Designing a nanobody against a Streptomyces integrase

A protein surface that combines helix, extended backbone and charged loops poses a mixed chemical problem: a binder has to cover nonpolar side chains without stranding the polar groups between them. The site considered here, on an integrase from Streptomyces, is such a surface. All structures are computed, and every gain or loss in binding is a prediction rather than a measurement.

The target sequence, possibly a single domain of the protein: MDPNTFPRDLVEAQTAWYDAYWQLASASPANGTATYRRRLQELSRIIAGHPYWQTPAGTPAARMALKELARIQVRP

The starting nanobody: QVQLQESGGGVVGPGGSLRLACAFSGRTSRIKEAAWFRQTPGEERDFVAAIKLKDGRLSYGDFVEGRFTITRDNAKNTVNLQMNFLKPEDTADYYCAAFSILTEGGAKLYWGQGTQVTVSS

Backbone model:
Amino acid sequence: MDPNTFPRDLVEAQTAWYDAYWQLASASPANGTATYRRRLQELSRIIAGHPYWQTPAGTPAARMALKELARIQVRP
Amino acid sequence: QVQLQESGGGVVGPGGSLRLACAFSGRTSRIKEAAWFRQTPGEERDFVAAIKLKDGRLSYGDFVEGRFTITRDNAKNTVNLQMNFLKPEDTADYYCAAFSILTEGGAKLYWGQGTQVTVSS
């Protein structure tokens, strides 16, 4: 695995996490939020448990970079 | 392949300003997003600012508090960080980063070598 390359499934999971987060942040308190909260929990487990973090490339800096890459792509 | 080179670091008094530049060379049309990070010794790199190159969308770390501005200069193939009202807490090595999206849907991350910013108290 190239240490400077994030796998597709990890990029997709982190991107989906921010999409769900933004949708939850936009929801009114009166609307149901359980689906978005379950989605965030599932995606958090997928991201945290991803094999990429067990490689030498899985540094704290790489984690920060992945988060920012995904975050900026999602916001409308 | 993409190469990143930071410049513009130096020593400045509190309240001062510096302008950092990150020059891209190589195949720059594949870059989708550019960013700045910073690191103090013994700590993890912190996010400073990012720009999505397609539409110019910006993002800043909370500690920036409106003091820094990220911009792109397409003619010079650079991304710049204007830093104003600098504080001793801003002392760090500043790193440029760039991201490209791969054909298979993954992402490639490029880092620069870093430029030191010192804000003397």

Numbering runs sequentially along each chain, without an antibody scheme, and mutations are always in the binder. Initially, the binder's framework and CDR loops meet target residues from P60 to P76, a largely helical stretch, while CDR3 also pairs with the backbone of target N4 and F6. Each mutant is made from and compared with the reference, the best design so far.

What does L102->T + A107->L do in CDR3? The calculation is indifferent, and the starting design remains the reference. Leucine 107 keeps the backbone hydrogen bond to target F6 but moves its packing from F6 to V11 and L69. Either residue at binder position 102 only grazes target T5.

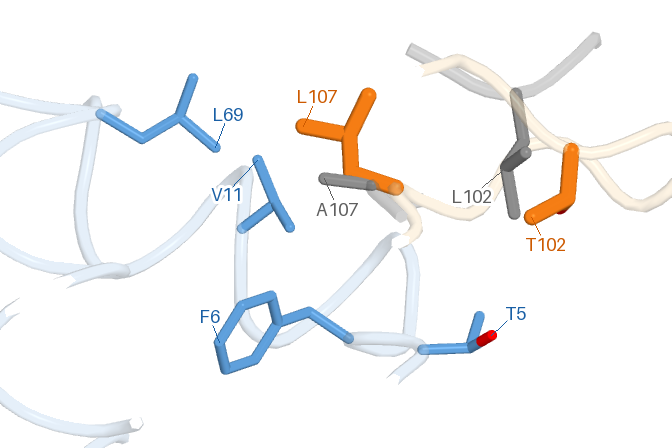
L102->T + A107->L near target T5, F6, V11 and L69, with old side chains gray, new ones orange and target residues blue. Dashes in these pictures mark polar contacts in a single prediction; the text goes by what most predictions agree on, which may be fewer bonds.

How does A50->F in CDR2 fare? It makes no appreciable difference and is not kept. The alanine lightly brushes target I72, and the mutant cannot be placed reliably, so what the ring does is unknown.

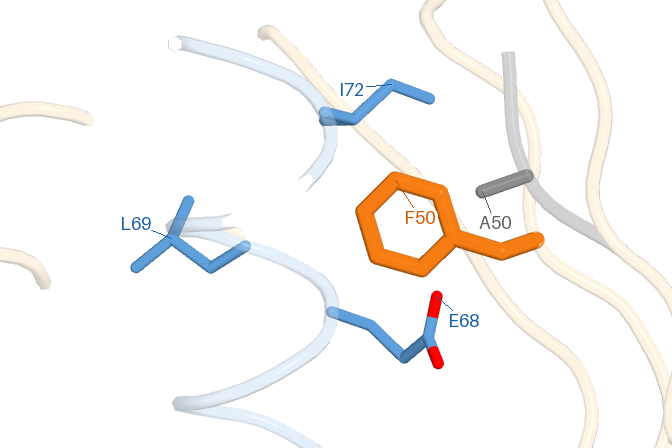
A50->F beside target E68, L69 and I72.

What follows from E33->Y in CDR1? The calculation strongly favors it, and it becomes the reference. Glutamate lies against target L69 and I72; tyrosine keeps both and adds Q73. Replacing a charge with a ring beside nonpolar side chains probably makes burial cheaper, outweighing the packing lost between binder K52 and target I72 and between binder A107 and target F6.

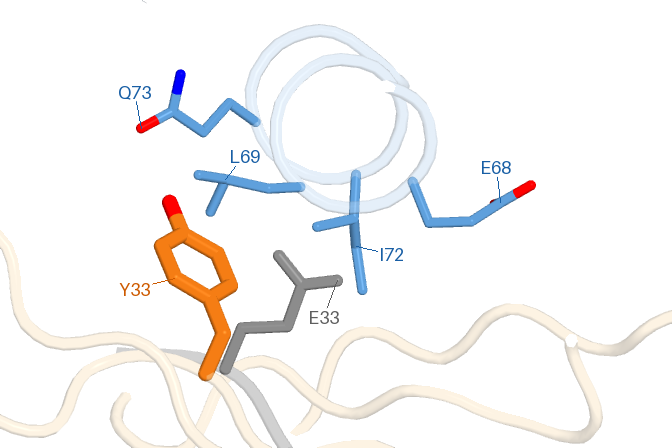
E33->Y with target E68, L69, I72 and Q73.

What about F99->I + L109->Y in CDR3? This pair is strongly disfavored. In the reference, both residues rest against target F6 and A65, and binder L109 also bonds to the backbone of target N4. Reshaping both may spoil a close fit, but the mutant's structure is too uncertain to show this.

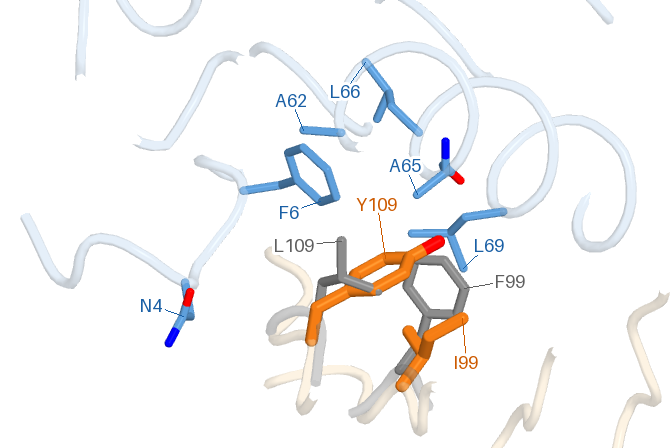
F99->I + L109->Y among target N4, F6, A62, A65 and L69.

How does K52->R + A107->L, spanning CDR2 and CDR3, compare? It is disfavored. Arginine 52, like lysine, only skims target I72, now with Q73 as well. Leucine 107 adds packing against target F6, V11 and L69, and binder K108 gains contact with target D2. These added contacts do not explain the decline.

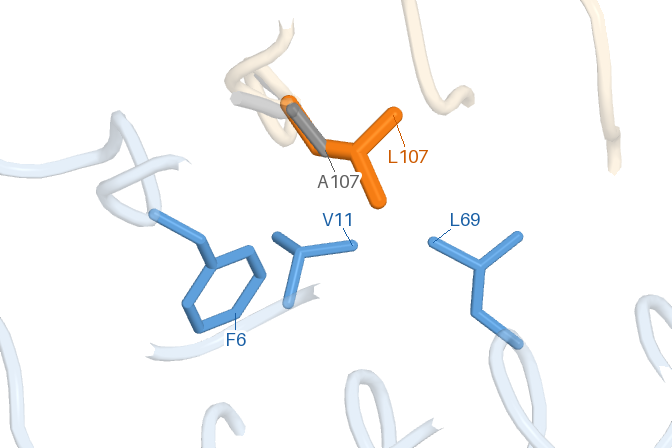
A107->L beside target F6, V11 and L69.

What happens with L102->I + E104->D + K108->L + L109->I, all in CDR3? The calculation strongly disfavors the set. The first three positions touch the target only lightly in the reference, whereas binder L109 nestles among target N4, F6, A62 and A65. Losing that leucine is a plausible cause, although it is not isolated and the mutant has no dependable model.

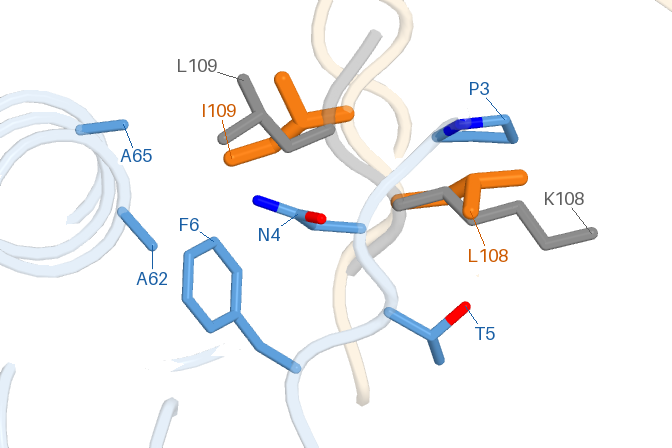
K108->L + L109->I near target P3, N4, T5, F6, A62 and A65.

Where does I101->R + E104->P + G105->D + A107->V lead? This CDR3 mutant is favored, and all four mutations enter the reference. Valine 107 retains the backbone bond to target F6 and reaches V11 and L69. Binder P104 and D105 lie loosely by target R8, which binder L102 now contacts, while position 101 still has no steady partner. Better nonpolar coverage and a loop stiffened by proline may both help, but their shares cannot be separated.

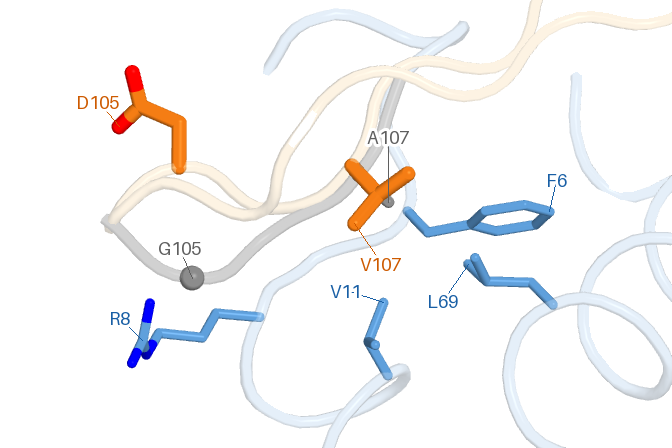
G105->D + A107->V with target F6, R8, V11 and L69.

What is the effect of Y33->V + F99->L + T103->R + V107->T? It is heavily disfavored. Valine 33 loses target Q73, leucine 99 trades target A65 for F6, and arginine 103 gives up a backbone hydrogen bond to target R8. Threonine 107, shaped like valine but polar, no longer covers target V11 and L69. Any of these losses could contribute.

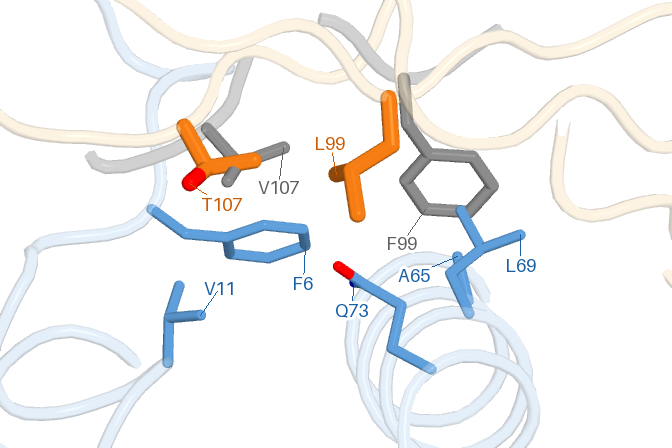
F99->L + V107->T among target F6, V11, A65, L69 and Q73.

How is R57->Y + F99->L + P104->I + G106->F received? It is neither favored nor disfavored, so the reference stands, although the binder shifts on the target. Phenylalanine 106 lies along target T5, F6 and P7, the backbone of isoleucine 104 bonds to target R8, and leucine 99 exchanges target A65 for Q73. Tyrosine 57 removes a positive charge near target R75 but loses a hydrogen bond to the target I72 backbone. Gains and losses may cancel.

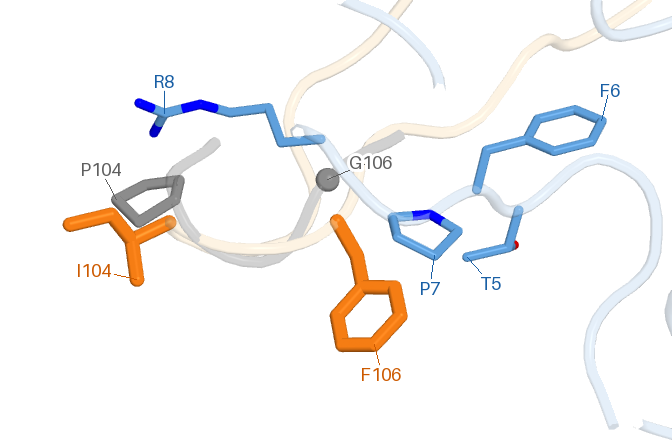
P104->I + G106->F along target T5, F6, P7 and R8.

What comes of K54->S + F99->V + P104->E + V107->I? The calculation disfavors it by a wide margin. In the reference, binder F99 and V107 both meet target L69, while binder K54 and P104 make little or no contact. Disturbed packing around that target leucine is possible, but the mutant's placement is unresolved.

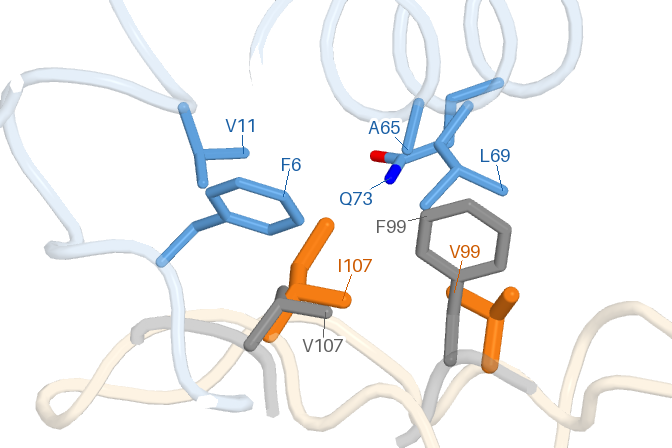
F99->V + V107->I near target F6, V11, A65, L69 and Q73.

And L58->T + F99->V? This mutant is strongly disfavored. Binder position 58, in CDR2, has no steady contact before or after. Valine 99 keeps target L69 but loses A65, and binder W111 also loses its contact with target A65. The smaller side chain may leave a gap in this orientation, though an indirect effect of threonine 58 cannot be excluded.

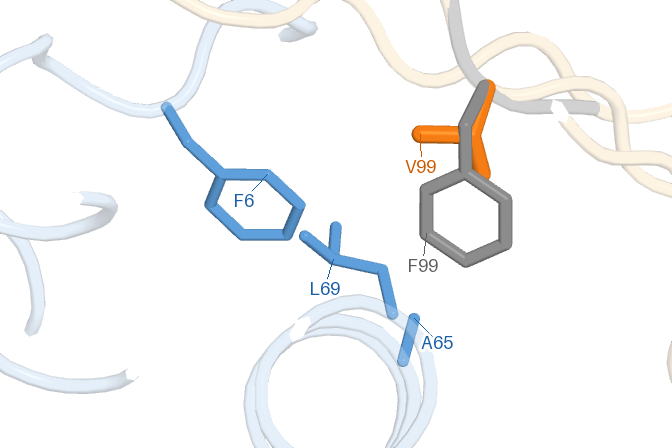
F99->V beside target F6, A65 and L69.

What does K52->R do alone? Predicted binding is about unchanged, and lysine stays. Arginine just reaches target I72 and Q73 where lysine has no lasting contact, apparently too glancing an encounter to matter.

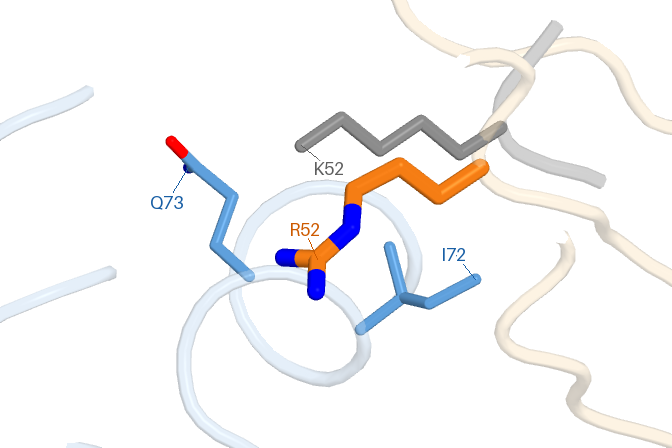
K52->R near target I72 and Q73.

How does F99->V + G106->L turn out? It is favored by the calculation and becomes the reference. The binder shifts: valine 99 now meets target L69 and I72, and leucine 106 rests on target T5, which glycine only brushed. Binder F37 leaves target M64 and A65 for I72, which binder A35 also reaches, while binder Y33 loses target L69. Since F99->V also appears in strongly disfavored mutants, its value seems to depend on context. Both mutants that pair a smaller residue 99 with a larger residue 106 shift similarly, suggesting that the positions work together.

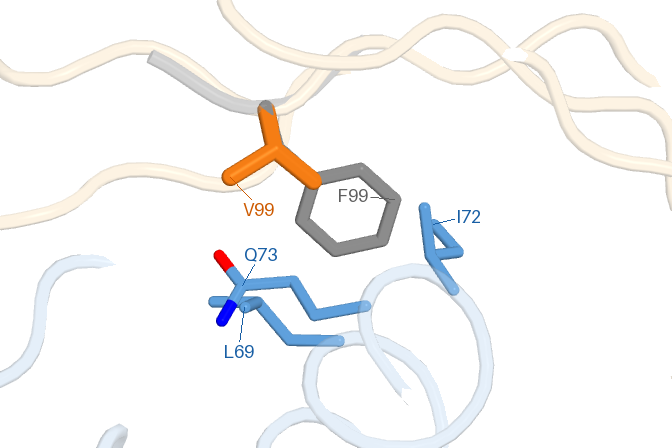
F99->V with target L69, I72 and Q73, the old binder laid onto the new pose.

Does G56->D in CDR2 change the prediction? The calculation shows no preference, and glycine is retained. Neither residue makes a steady contact with the target, so the added charge probably faces solvent.

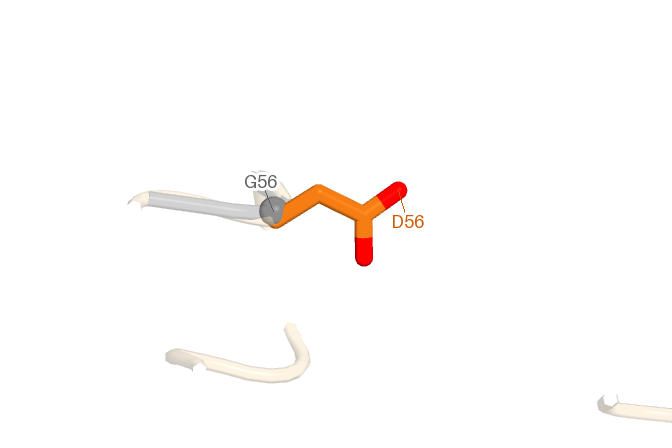
G56->D, with no target residue close enough to draw.

What results from Y33->H + K108->R? The mutant comes out level with the reference and is not adopted. Histidine covers target I72 and Q73 as tyrosine does. Arginine loses lysine's hydrogen bond to the backbone of target P3 but preserves the salt bridge to target D2, which may be the more important interaction.

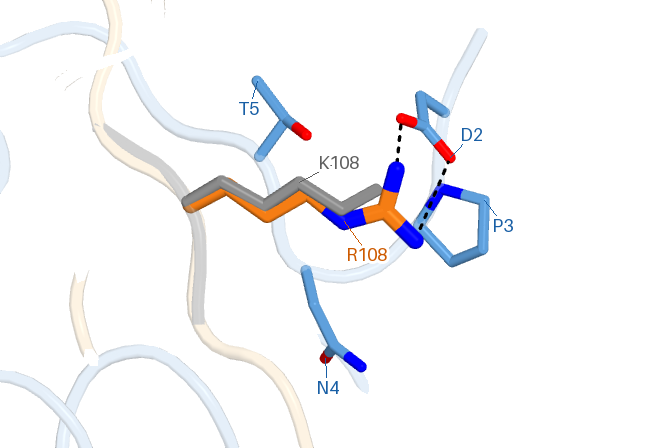
K108->R beside target D2, P3, N4 and T5.

How does A35->L + R57->D + V99->Y + L106->W perform? It is strongly disfavored. Binder A35 and V99 both sit against target I72 in the reference, so enlarging them may crowd the helix. The mutations also replace binder R57, which bonds to the target Q73 backbone, and binder L106, which lies on target T5. Without a trustworthy structure for the mutant, the cause stays open.

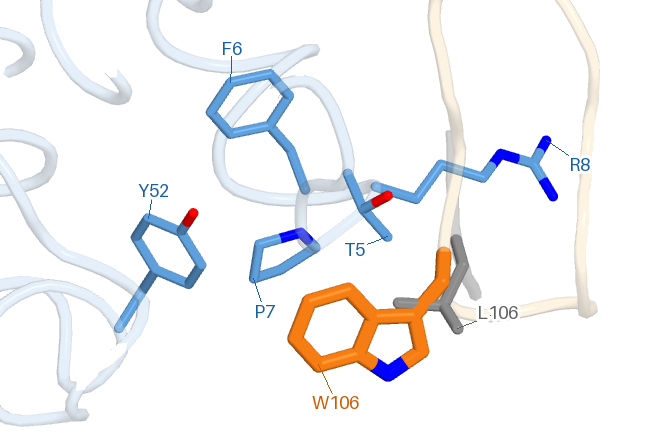
L106->W near target T5, F6, P7, R8 and Y52.

What does the calculation make of K108->Y? It disfavors the mutation. Tyrosine lies against target P3 and T5 but forfeits the salt bridge to target D2 and the hydrogen bond to the P3 backbone. Binder P104 also loses its bond to target R8. New contacts appear elsewhere, yet the result suggests that a positive charge suits this position better than a ring.

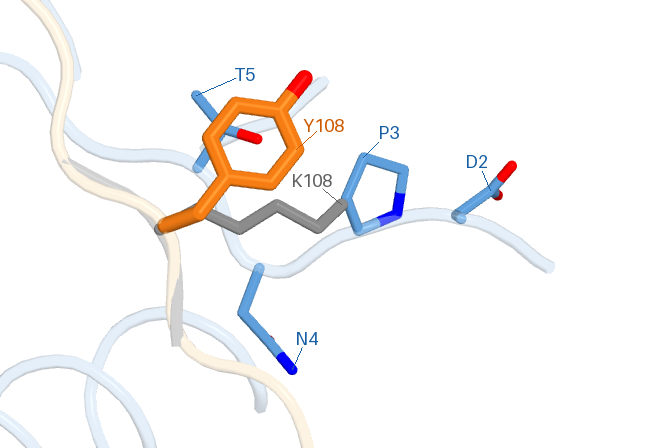
K108->Y with target D2, P3, N4 and T5.

Where does Y33->R + V107->F stand? It is about even with the reference, which stays. Arginine 33 keeps the contacts with target I72 and Q73 and adds a hydrogen bond to the latter. Phenylalanine 107 holds the backbone bond to target F6 and the contact with R8, but loses V11 and L69. The two effects may offset each other.

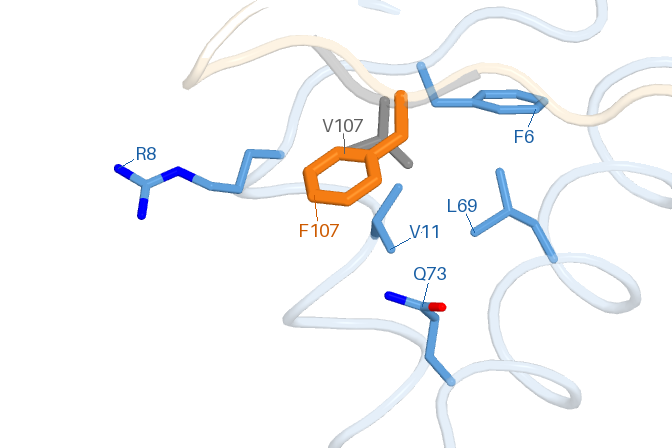
V107->F among target F6, R8, V11, L69 and Q73.

What is the outcome of Y33->H + R57->S? The calculation favors neither design, and the reference is unchanged. Histidine again lies against target I72 and Q73. Serine loses arginine's hydrogen bond to the target Q73 backbone but also removes a like charge near target R75, perhaps an even trade.

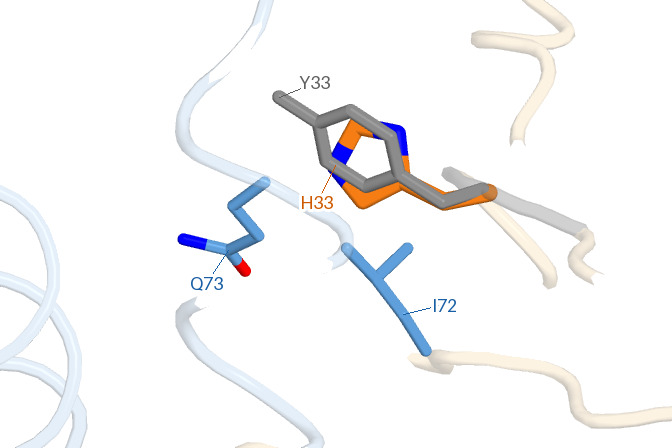
Y33->H beside target I72 and Q73.

The best design overall carries E33->Y + F99->V + I101->R + E104->P + G105->D + G106->L + A107->V. The calculation strongly favors it over the starting nanobody, and its interface is predicted with confidence.

Its sequence: QVQLQESGGGVVGPGGSLRLACAFSGRTSRIKYAAWFRQTPGEERDFVAAIKLKDGRLSYGDFVEGRFTITRDNAKNTVNLQMNFLKPEDTADYYCAAVSRLTPDLVKLYWGQGTQVTVSS

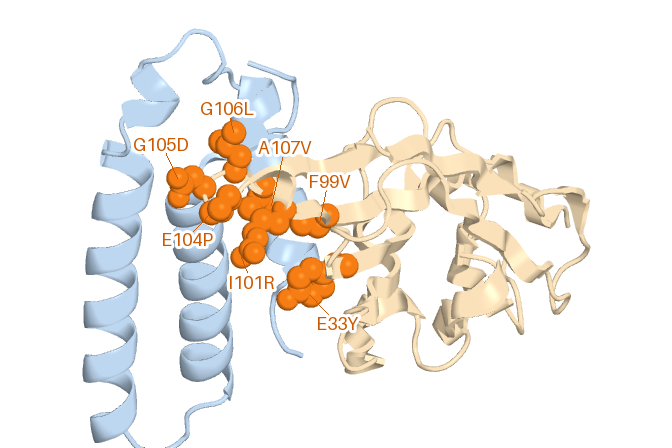
The final complex, with the target pale blue, the binder pale orange and side chains that differ from the start as orange spheres.

The predictions favor a binder that covers L69 and I72 on the target helix while pairing CDR3 with the target backbone at N4, F6 and R8. Binder positions 33, 35, 37, 47, 50 and 99 surround target I72. The clearest single gain is tyrosine in place of glutamate at 33, where histidine and arginine also appear tolerated alongside other mutations. Position 99 suits phenylalanine in the original orientation, or valine when leucine at 106 accompanies it and the binder shifts.

Further along CDR3, the favored design has a compact nonpolar valine at 107 facing target V11 and L69, a positive side chain at 108 for target D2, and leucine at 109 against target A65 and L69. The predictions argue against glutamate at binder position 33, removing the charge at 108, and shrinking 99 while 106 remains glycine. Replacing binder L109 or enlarging 35 and 99 together also looks risky, although that evidence comes only from combined mutations with uncertain structures.